# How a nanobody meets a strand and a helix patch on a halobacterial output domain

The surface this nanobody covers has two parts. One is a strand whose backbone can hydrogen bond with the backbone of a partner. The other is a mostly greasy patch on the neighbouring helices, with a serine among its aliphatic side chains. The target is a halobacterial output domain-containing protein from Natrialbaceae, a family of salt-loving archaea, and the sequence shown may be only one domain of it. Structures and outcomes alike are computed from models and their interfaces; nothing here was measured in a laboratory.

Target sequence: MAQTESVSVQVVRKVADCEGVDPAALQPPLQTVIDTDALDSLFRLGDETTHADGVVEFTYKGYPVTVDSTGRVDVAQPRASNDCTSGETTE

Starting nanobody sequence: QVQLQESGGGLVQAGGSLRLSCAASGGISGINAMGWFRQAPGKEREFVAASLTRYPVTYYADSVRGRFTISRDNAKNTVYLEMNSLKPEDTAVYYCAASWGPLDSVGRADAYYFWGQGTQVTVSS

Co-folded model of the target and the binder:
């Protein structure tokens, strides 16, 4: 059971890893793109009165982000190149 | 008083495709999400997909992930559901719904205030 990290924090951390920057320095902040409290609440089990198996999809800083029904965050490359660690200026 | 009008349902063979449309009219200010639910005979109404109005964010049920695509035309206040690789299990009445709810309620039917009349989709094997 390794879920002490919220979905919104996972998104920021993974995108920062792709950018090669400190998560605290990532701009723009994720909350300007999506309601981060709502996102975290969607995948938190505080009250599970209705089960909705689903996936959330959005784009942050050009990275396609998917959050699956288990709360697992996947951040994809914004281009066909396989360069998550430094993906800039390849156009 | 938001009014939702579905169209595009019908009969299709398994593996086929359909496109549903849902046009919203009336006092649509403040709608945060528009989406689709479906209900098969004798089953509970289930979430299919939703698109947020303010952010380019989509939400899909696992059962339709990769097969269905929701999209939105804000100028027409219309949401579309492209249904591909249809299976007999997709047979249901499909309902358009609209909500003021936050993201964390987008998959819950009780968070949607406005509903269309439903359109029948039948997938034959």
């Amino acid at each position: 059971m390794a879920q002490t990290e919220s979905v919104s924090v996972q998104v920021v951390r993974k995108v920062a890893d792709c950018e090669g920057v400190d998560p605290a320095a990532l701009q723009p902040p994720l909350q300007t793109v999506i309601d981060t409290d709502a996102l975290d609440s969607l995948f938190r089990l505080g009250d599970e009165t209705t089960h909705a198996d689903g996936v959330v999809e959005f784009t942050y800083k050009g990275y396609p982000v998917t959050v699956d029904s288990t709360g697992r965050v996947d951040v994809a490359q914004p281009r066909a190149s396989n360069d998550c660690t430094s993906g800039e200026t390849t156009e | 008083q938001v009014q939702l009008q579905e169209s595009g349902g019908g009969l299709v063979q398994a593996g086929g495709s359909l496109r549903l449309s849902c046009a919203a009219s009336g006092g649509i200010s403040g709608i945060n999400a528009m989406g689709w639910f479906r209900q098969a005979p004798g089953k509970e109404r289930e979430f299919v997909a939703a698109s947020l109005t303010r952010y380019p964010v989509t939400y899909y049920a696992d059962s339709v992930r990769g097969r269905f695509t929701i999209s939105r035309d804000n100028a027409k206040n219309t949401v579309y559901l492209e249904m591909n690789s249809l299976k007999p299990e997709d047979t249901a009445v499909y309902y358009c719904a609209a909500s003021w709810g936050p993201l964390d309620s987008v998959g819950r039917a009780d968070a949607y205030y406005f509903w269309g009349q439903g359109t029948q989709v039948t997938v034959s094997s």

Residues are numbered sequentially along each chain, not by an antibody scheme. In the starting model, CDR2 and the framework just after it cover the strand. The backbones of the binder's Thr58, Tyr60 and Asp62 hydrogen bond with those of the target's Glu57, Val55 and Asp53. Binder Tyr59 lies against target Leu42, Gly54, Val55 and Val56, while CDR3 sends Leu103 and Asp104 to the helix patch. Each trial below changes the best design so far, called the template.

## CDR2 at Tyr55

The first trial combines Thr53 to Ile with Tyr55 to Arg. It is a poorer predicted binder, so the template stays as it is. In the template, Tyr55 rests on target Val33 and Ile34, while Thr53 has no steady contact. The variant's model settles on no reliable placement, so its new contacts cannot be read. Trading an aromatic ring for a charged chain beside two aliphatic residues may be part of the cost, but the pair does not separate the two changes.

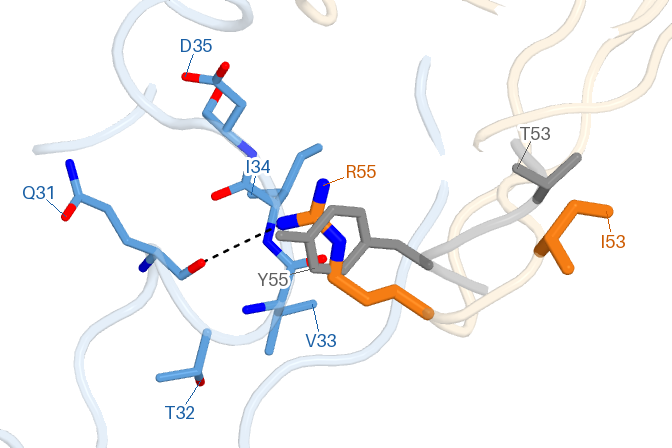
Thr53 to Ile and Tyr55 to Arg near target residues Gln31 to Asp35, with the old side chains in gray, the new ones in orange and the target's residues in blue. Throughout, dashed lines are the polar contacts of just the one model drawn; the text goes by what most predictions agree on, which may be fewer bonds.

The next trial joins Ile28 to Thr, in CDR1, with the same Tyr55 to Arg. Predicted binding is again weaker, and the template is kept. Ile28 has no steady target contact to lose, and the variant again lacks a trustworthy pose. The loss of Tyr55's aromatic surface is a possible reason here too, though Arg55 has yet to be seen alone.

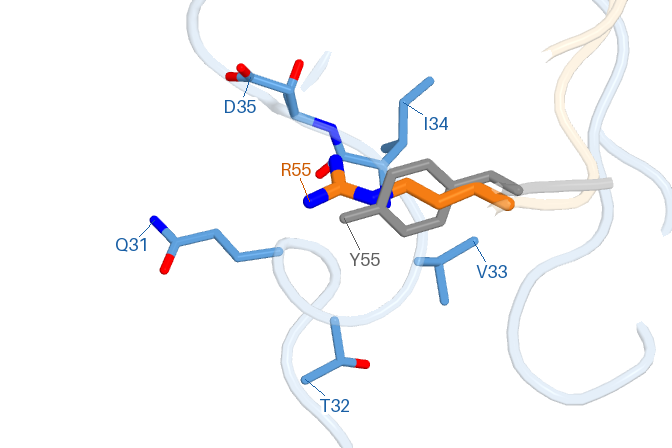
Tyr55 to Arg, drawn with target residues Gln31, Thr32, Val33, Ile34 and Asp35.

## Val57 and the CDR3 loop

Here Val57 to Thr in CDR2 is tried with Asp104 to Glu in CDR3. The double variant is predicted to bind more weakly, and the template does not change. Val57 sits against target Ile34 and Phe58. Asp104 touches Ala38, Ser41 and Leu42 and hydrogen bonds to Ser41. The variant's arrangement is too uncertain to show what replaces these contacts. Threonine is close to valine in size but more polar, which may suit this greasy spot less well; the longer acid at 104 could equally be to blame.

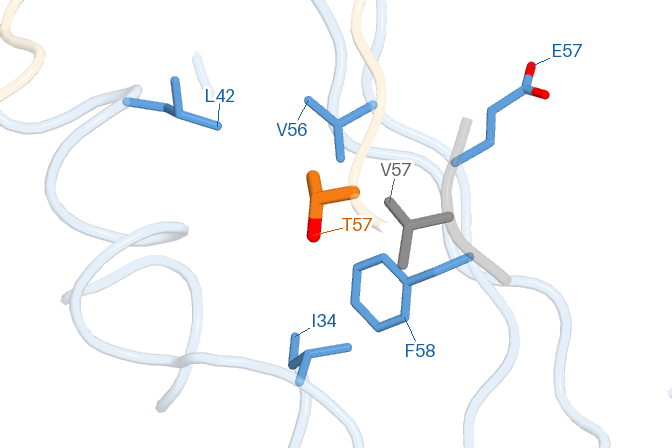
Val57 to Thr, drawn with target residues Ile34, Leu42, Val56, Glu57 and Phe58.

Another trial makes one substitution, Gly107 to Glu in CDR3. The variant is a poorer predicted binder and is set aside. Gly107 has no steady contact with the target, and the modelled position of the variant is unreliable. The contacts therefore do not explain the result.

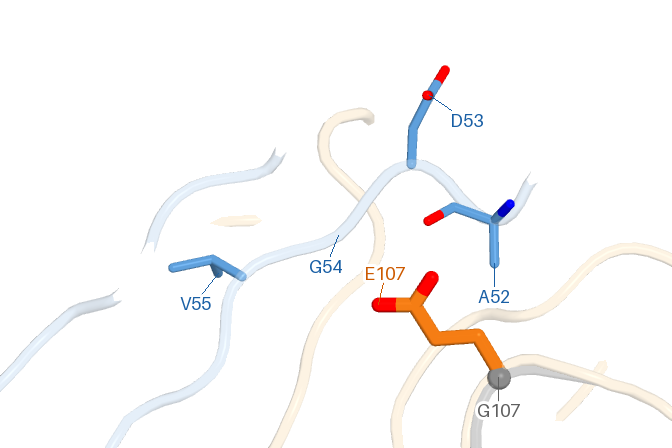
Gly107 to Glu, laid onto the earlier design's pose, with target residues Ala52, Asp53, Gly54 and Val55.

Val57 to Tyr is then tested together with Arg108 to Lys. Predicted binding is weaker, so neither change is carried forward. Arg108 makes no steady contact, and its replacement keeps the positive charge. Val57 does have contacts, with target Ile34 and Phe58, and a much larger tyrosine may not fit in its place. That remains an inference, since the variant yields no dependable pose.

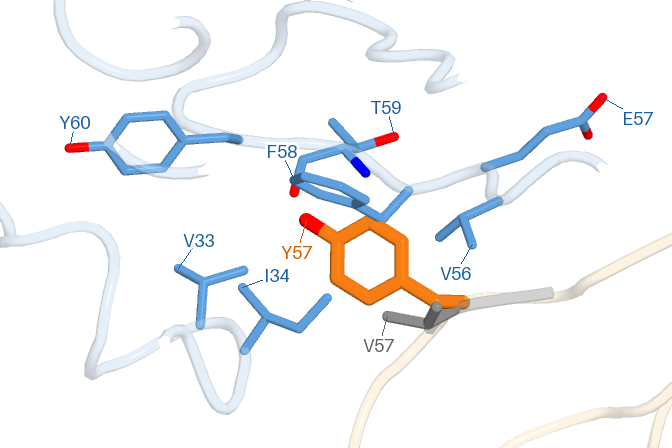
Val57 to Tyr, laid onto the earlier design's pose, with target residues including Ile34, Val56, Glu57 and Phe58.

## CDR2 from Arg54 to Tyr59

The single substitution Thr58 to Lys comes next. It is predicted to bind far more tightly and becomes the new template. The backbone hydrogen bond between residue 58 and target Glu57 is present before and after. Elsewhere, the side chain of Tyr59 gains a hydrogen bond to the backbone of target Gly54, and Leu103 now reaches Leu42. A positive side chain near the acidic Glu57 may also help through charge attraction, although no direct contact between those side chains is listed.

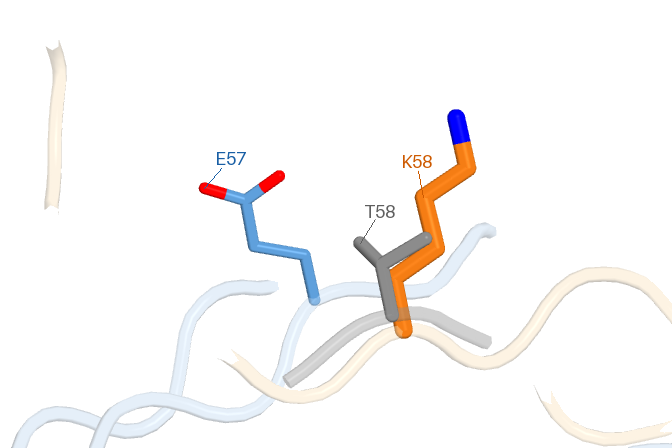
Thr58 to Lys beside target residue Glu57.

From this template, Lys58 to Arg is combined with Tyr59 to Trp. The outcome is a far poorer predicted binder, and Lys58 and Tyr59 both stay. Tyr59 had been touching Leu42, Gly54, Val55 and Val56 as well as bonding to the Gly54 backbone; the variant has no reliable pose to compare. Arginine preserves the charge at 58, whereas tryptophan is bulkier than tyrosine and lacks its hydroxyl. The change at 59 is thus a reasonable suspect, but not an isolated one.

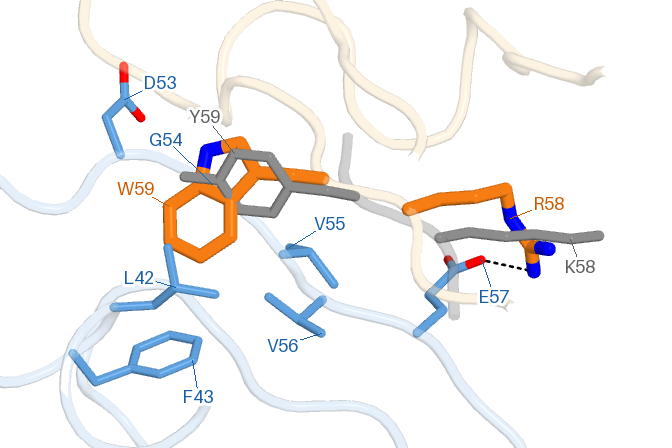
Lys58 to Arg and Tyr59 to Trp, drawn with target residues including Leu42, Gly54, Val55, Val56 and Glu57.

Arg54 to Asp and Val57 to Lys are changed together in the following trial. Predicted binding is much weaker, and the template holds. Arg54 has no steady target contact, while Val57 still lies against Ile34 and Phe58. Putting a charged lysine against those greasy residues is a plausible source of trouble. Reversing the charge at 54 may contribute too, and the uncertain model cannot divide the blame.

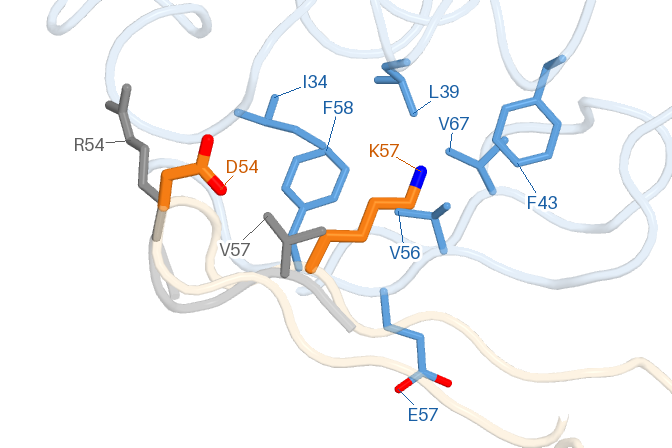
Arg54 to Asp and Val57 to Lys, laid onto the earlier design's pose, with target residues including Ile34, Leu39, Val56, Glu57 and Phe58.

Tyr55 to Arg now appears by itself. It is a far poorer predicted binder than the template, which keeps its tyrosine. In this template, Tyr55 shows no steady contact with the target, and the variant settles on no clear pose. The penalty belongs to this one substitution in this setting, but the contacts do not say why.

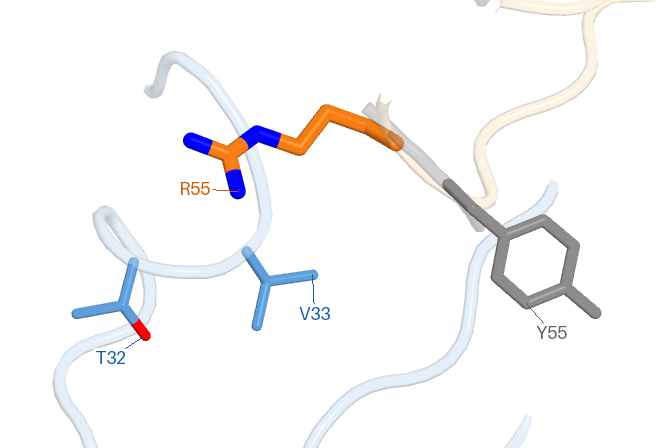
Tyr55 to Arg, drawn with target residues Thr32 and Val33.

Pro56 to Glu, in CDR2, is paired with Ala109 to Leu, in CDR3. The variant is a better predicted binder, and both substitutions enter the template. Pro56 only grazes target Val33, Glu57, Phe58 and Thr59; Glu56 grazes the last three. Residue 109 has no steady contact as alanine or as leucine. These slight differences do not account for the gain, and neither change can claim it alone.

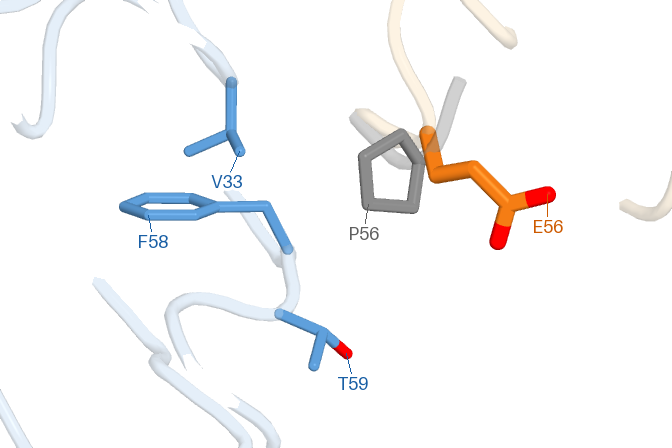
Pro56 to Glu, drawn with target residues Val33, Phe58 and Thr59.

## Leu103 on the helix patch, with CDR2 beside it

In CDR3, the trial is Leu103 to Ile, alone. Binding is predicted to be far weaker, so Leu103 remains. Leucine touches target Ile34, Ala38, Leu39 and Leu42; isoleucine keeps only the first two. Both side chains are greasy and equal in atom count, so the difference probably lies in shape, with isoleucine's branching filling this patch less well.

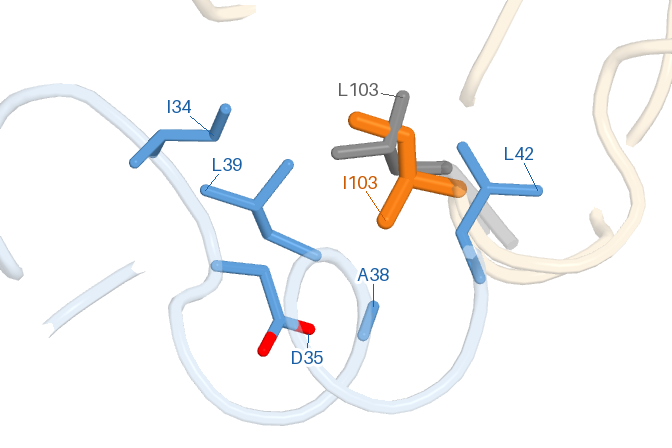
Leu103 to Ile, drawn with target residues Ile34, Asp35, Ala38, Leu39 and Leu42.

Tyr55 to Arg returns, now with Tyr113 to Ala in CDR3. Predicted binding is essentially unchanged, and the template is retained. Tyr55 here touches Thr32, Val33 and Ile34. Arg55 keeps Val33, and its side chain hydrogen bonds to the backbone of Thr32. A polar contact gained may roughly offset the greasy contact lost. Residue 113 has no steady contact in either form.

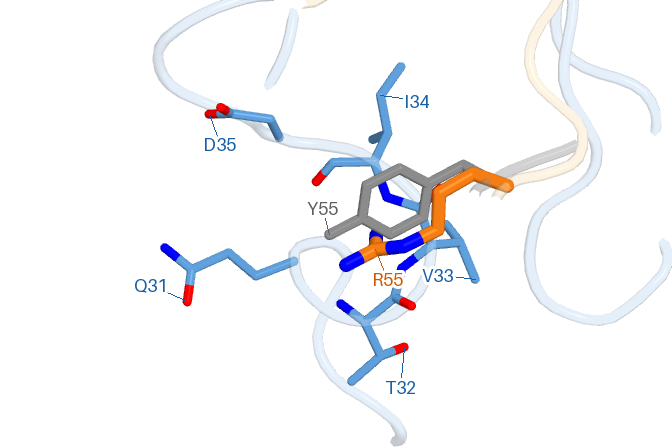
Tyr55 to Arg, drawn with target residues Gln31, Thr32, Val33, Ile34 and Asp35.

Tyr59 to Asp is the next single substitution. It is a far poorer predicted binder, and the tyrosine stays. Tyr59 covers Leu42, Gly54, Val55 and Val56 and bonds to the Gly54 backbone. Aspartate is small and charged, a likely mismatch for a mainly greasy site, although the variant's own contacts are too uncertain to read.

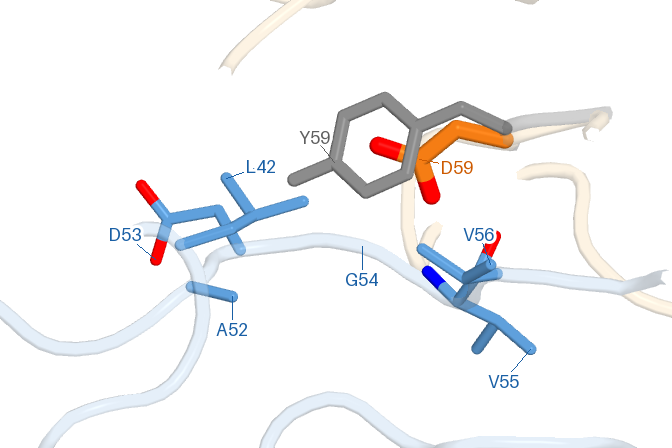
Tyr59 to Asp, laid onto the earlier design's pose, with target residues including Leu42, Gly54, Val55 and Val56.

Val57 to Met and Tyr59 to Thr are then made together. The pair is predicted to bind far more weakly, leaving the template as it was. Threonine has a hydroxyl but no ring, so it probably cannot cover what Tyr59 covers. Methionine at 57 is greasy like valine, but longer and more flexible. With no dependable pose, the share of each change stays open.

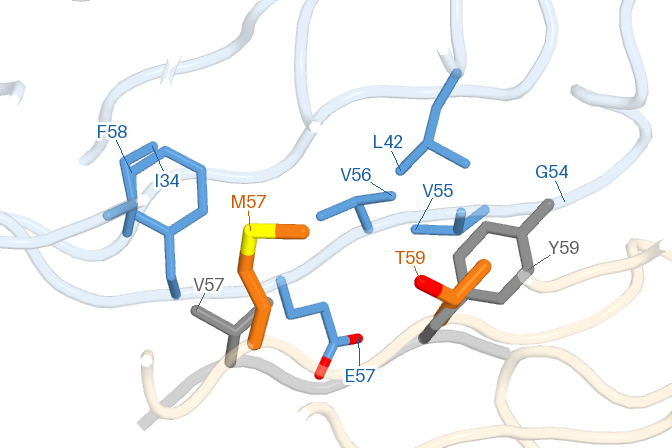
Val57 to Met and Tyr59 to Thr, drawn with target residues including Ile34, Leu42, Gly54, Val55, Val56 and Phe58.

## CDR3 at Asp104 and Pro102, and CDR2 across from it

Asp104 to Ala is tried alone. The result is a poorer predicted binder, and Asp104 is kept. Aspartate contacts Ala38, Ser41 and Leu42 and hydrogen bonds to Ser41. Alanine only skims those three residues and has no polar group to replace that bond, a likely reason for the loss.

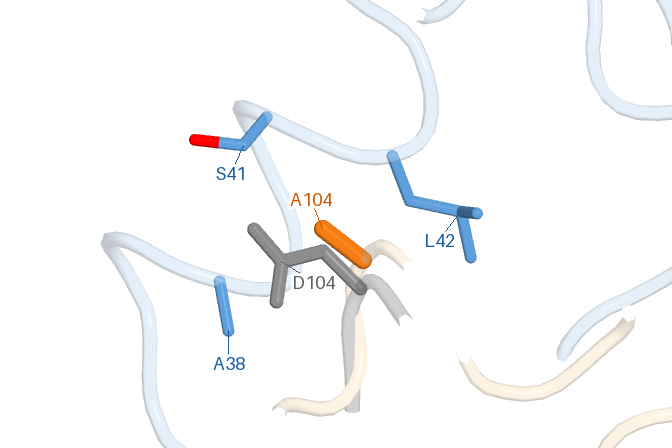
Asp104 to Ala, drawn with target residues Ala38, Ser41 and Leu42.

Tyr55 to Arg is now joined by Pro102 to Gly in CDR3. This is a better predicted binder, and both substitutions are carried forward. Arg55 keeps its contact with Val33, and its side chain hydrogen bonds to the backbone of Gln31. Residue 102 touches nothing steadily before or after. Meanwhile Asp104 loses its contacts with Ser41 and Leu42, including the hydrogen bond. The new polar contact at 55 may help outweigh that, but the trial does not isolate either change.

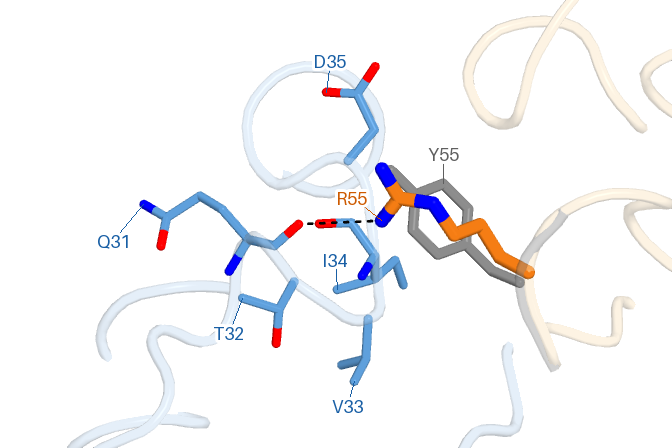
Tyr55 to Arg, drawn with target residues Gln31, Thr32, Val33, Ile34 and Asp35.

Tyr59 to Phe and Leu103 to Phe are tested as a pair. Predicted binding is far weaker, and the template is unchanged. Phe103 keeps all of Leu103's contacts and adds Val56. Phe59 touches only Val56 and, without the hydroxyl, loses the bond to the Gly54 backbone, which may weigh heavily. Arg55 also loses its bond to Gln31, and Asp62 its bond to Ser69, despite a few new contacts nearby. The two changes remain entangled.

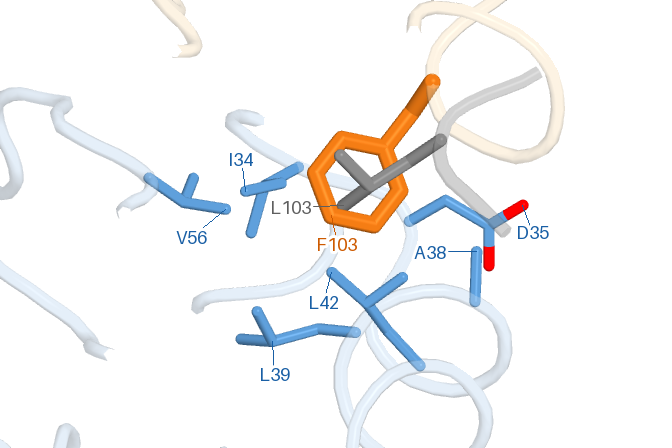
Leu103 to Phe, drawn with target residues Ile34, Asp35, Ala38, Leu39, Leu42 and Val56.

## The final design

The best design overall is the template from the trial that joined Tyr55 to Arg with Pro102 to Gly. It also carries Thr58 to Lys, Pro56 to Glu and Ala109 to Leu, and it is a far better predicted binder than the starting nanobody.

Final nanobody sequence: QVQLQESGGGLVQAGGSLRLSCAASGGISGINAMGWFRQAPGKEREFVAASLTRREVKYYADSVRGRFTISRDNAKNTVYLEMNSLKPEDTAVYYCAASWGGLDSVGRLDAYYFWGQGTQVTVSS

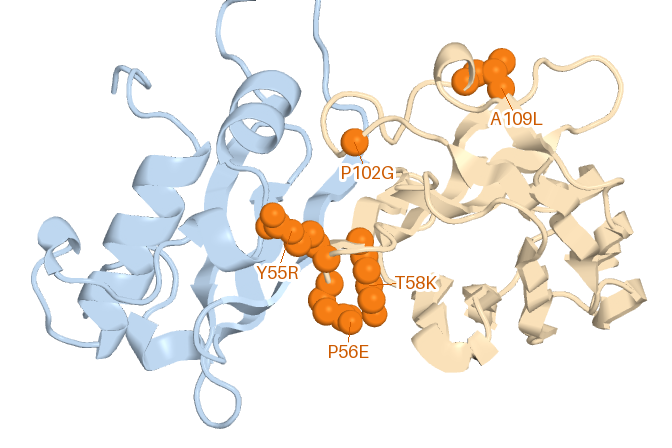
The whole final complex, with the target in pale blue, the binder in pale orange and the side chains that differ from the start as orange spheres.

## What this target wants from a binder

The predictions favor a CDR2 that pairs its backbone with the target's strand and places a tyrosine at 59. Every replacement tried there is predicted to be far worse, including aspartate alone; the site seems to want both a broad ring and a hydroxyl. Lysine at 58 has the clearest support of any change, since it brought a large predicted gain by itself.

At 57, a small greasy valine is the safest choice. Threonine, tyrosine, lysine and methionine all accompany weaker predictions, though always alongside another change. At 103, leucine suits the helix patch: isoleucine alone is much worse, and phenylalanine was tried only together with the change at 59. Aspartate at 104 is worth keeping, because alanine alone is worse, even though its contacts shrink in the final model.

Position 55 depends on its surroundings. Arginine there ranges from far worse to part of a better pair, so it should be judged only in the full design. The gains that came with Glu56 and Leu109, and with Arg55 and Gly102, are best treated as pairs. What the predictions advise against most clearly is losing the ring or the hydroxyl at 59, reshaping the leucine at 103, and putting charge against the greasy residues of the strand and helices.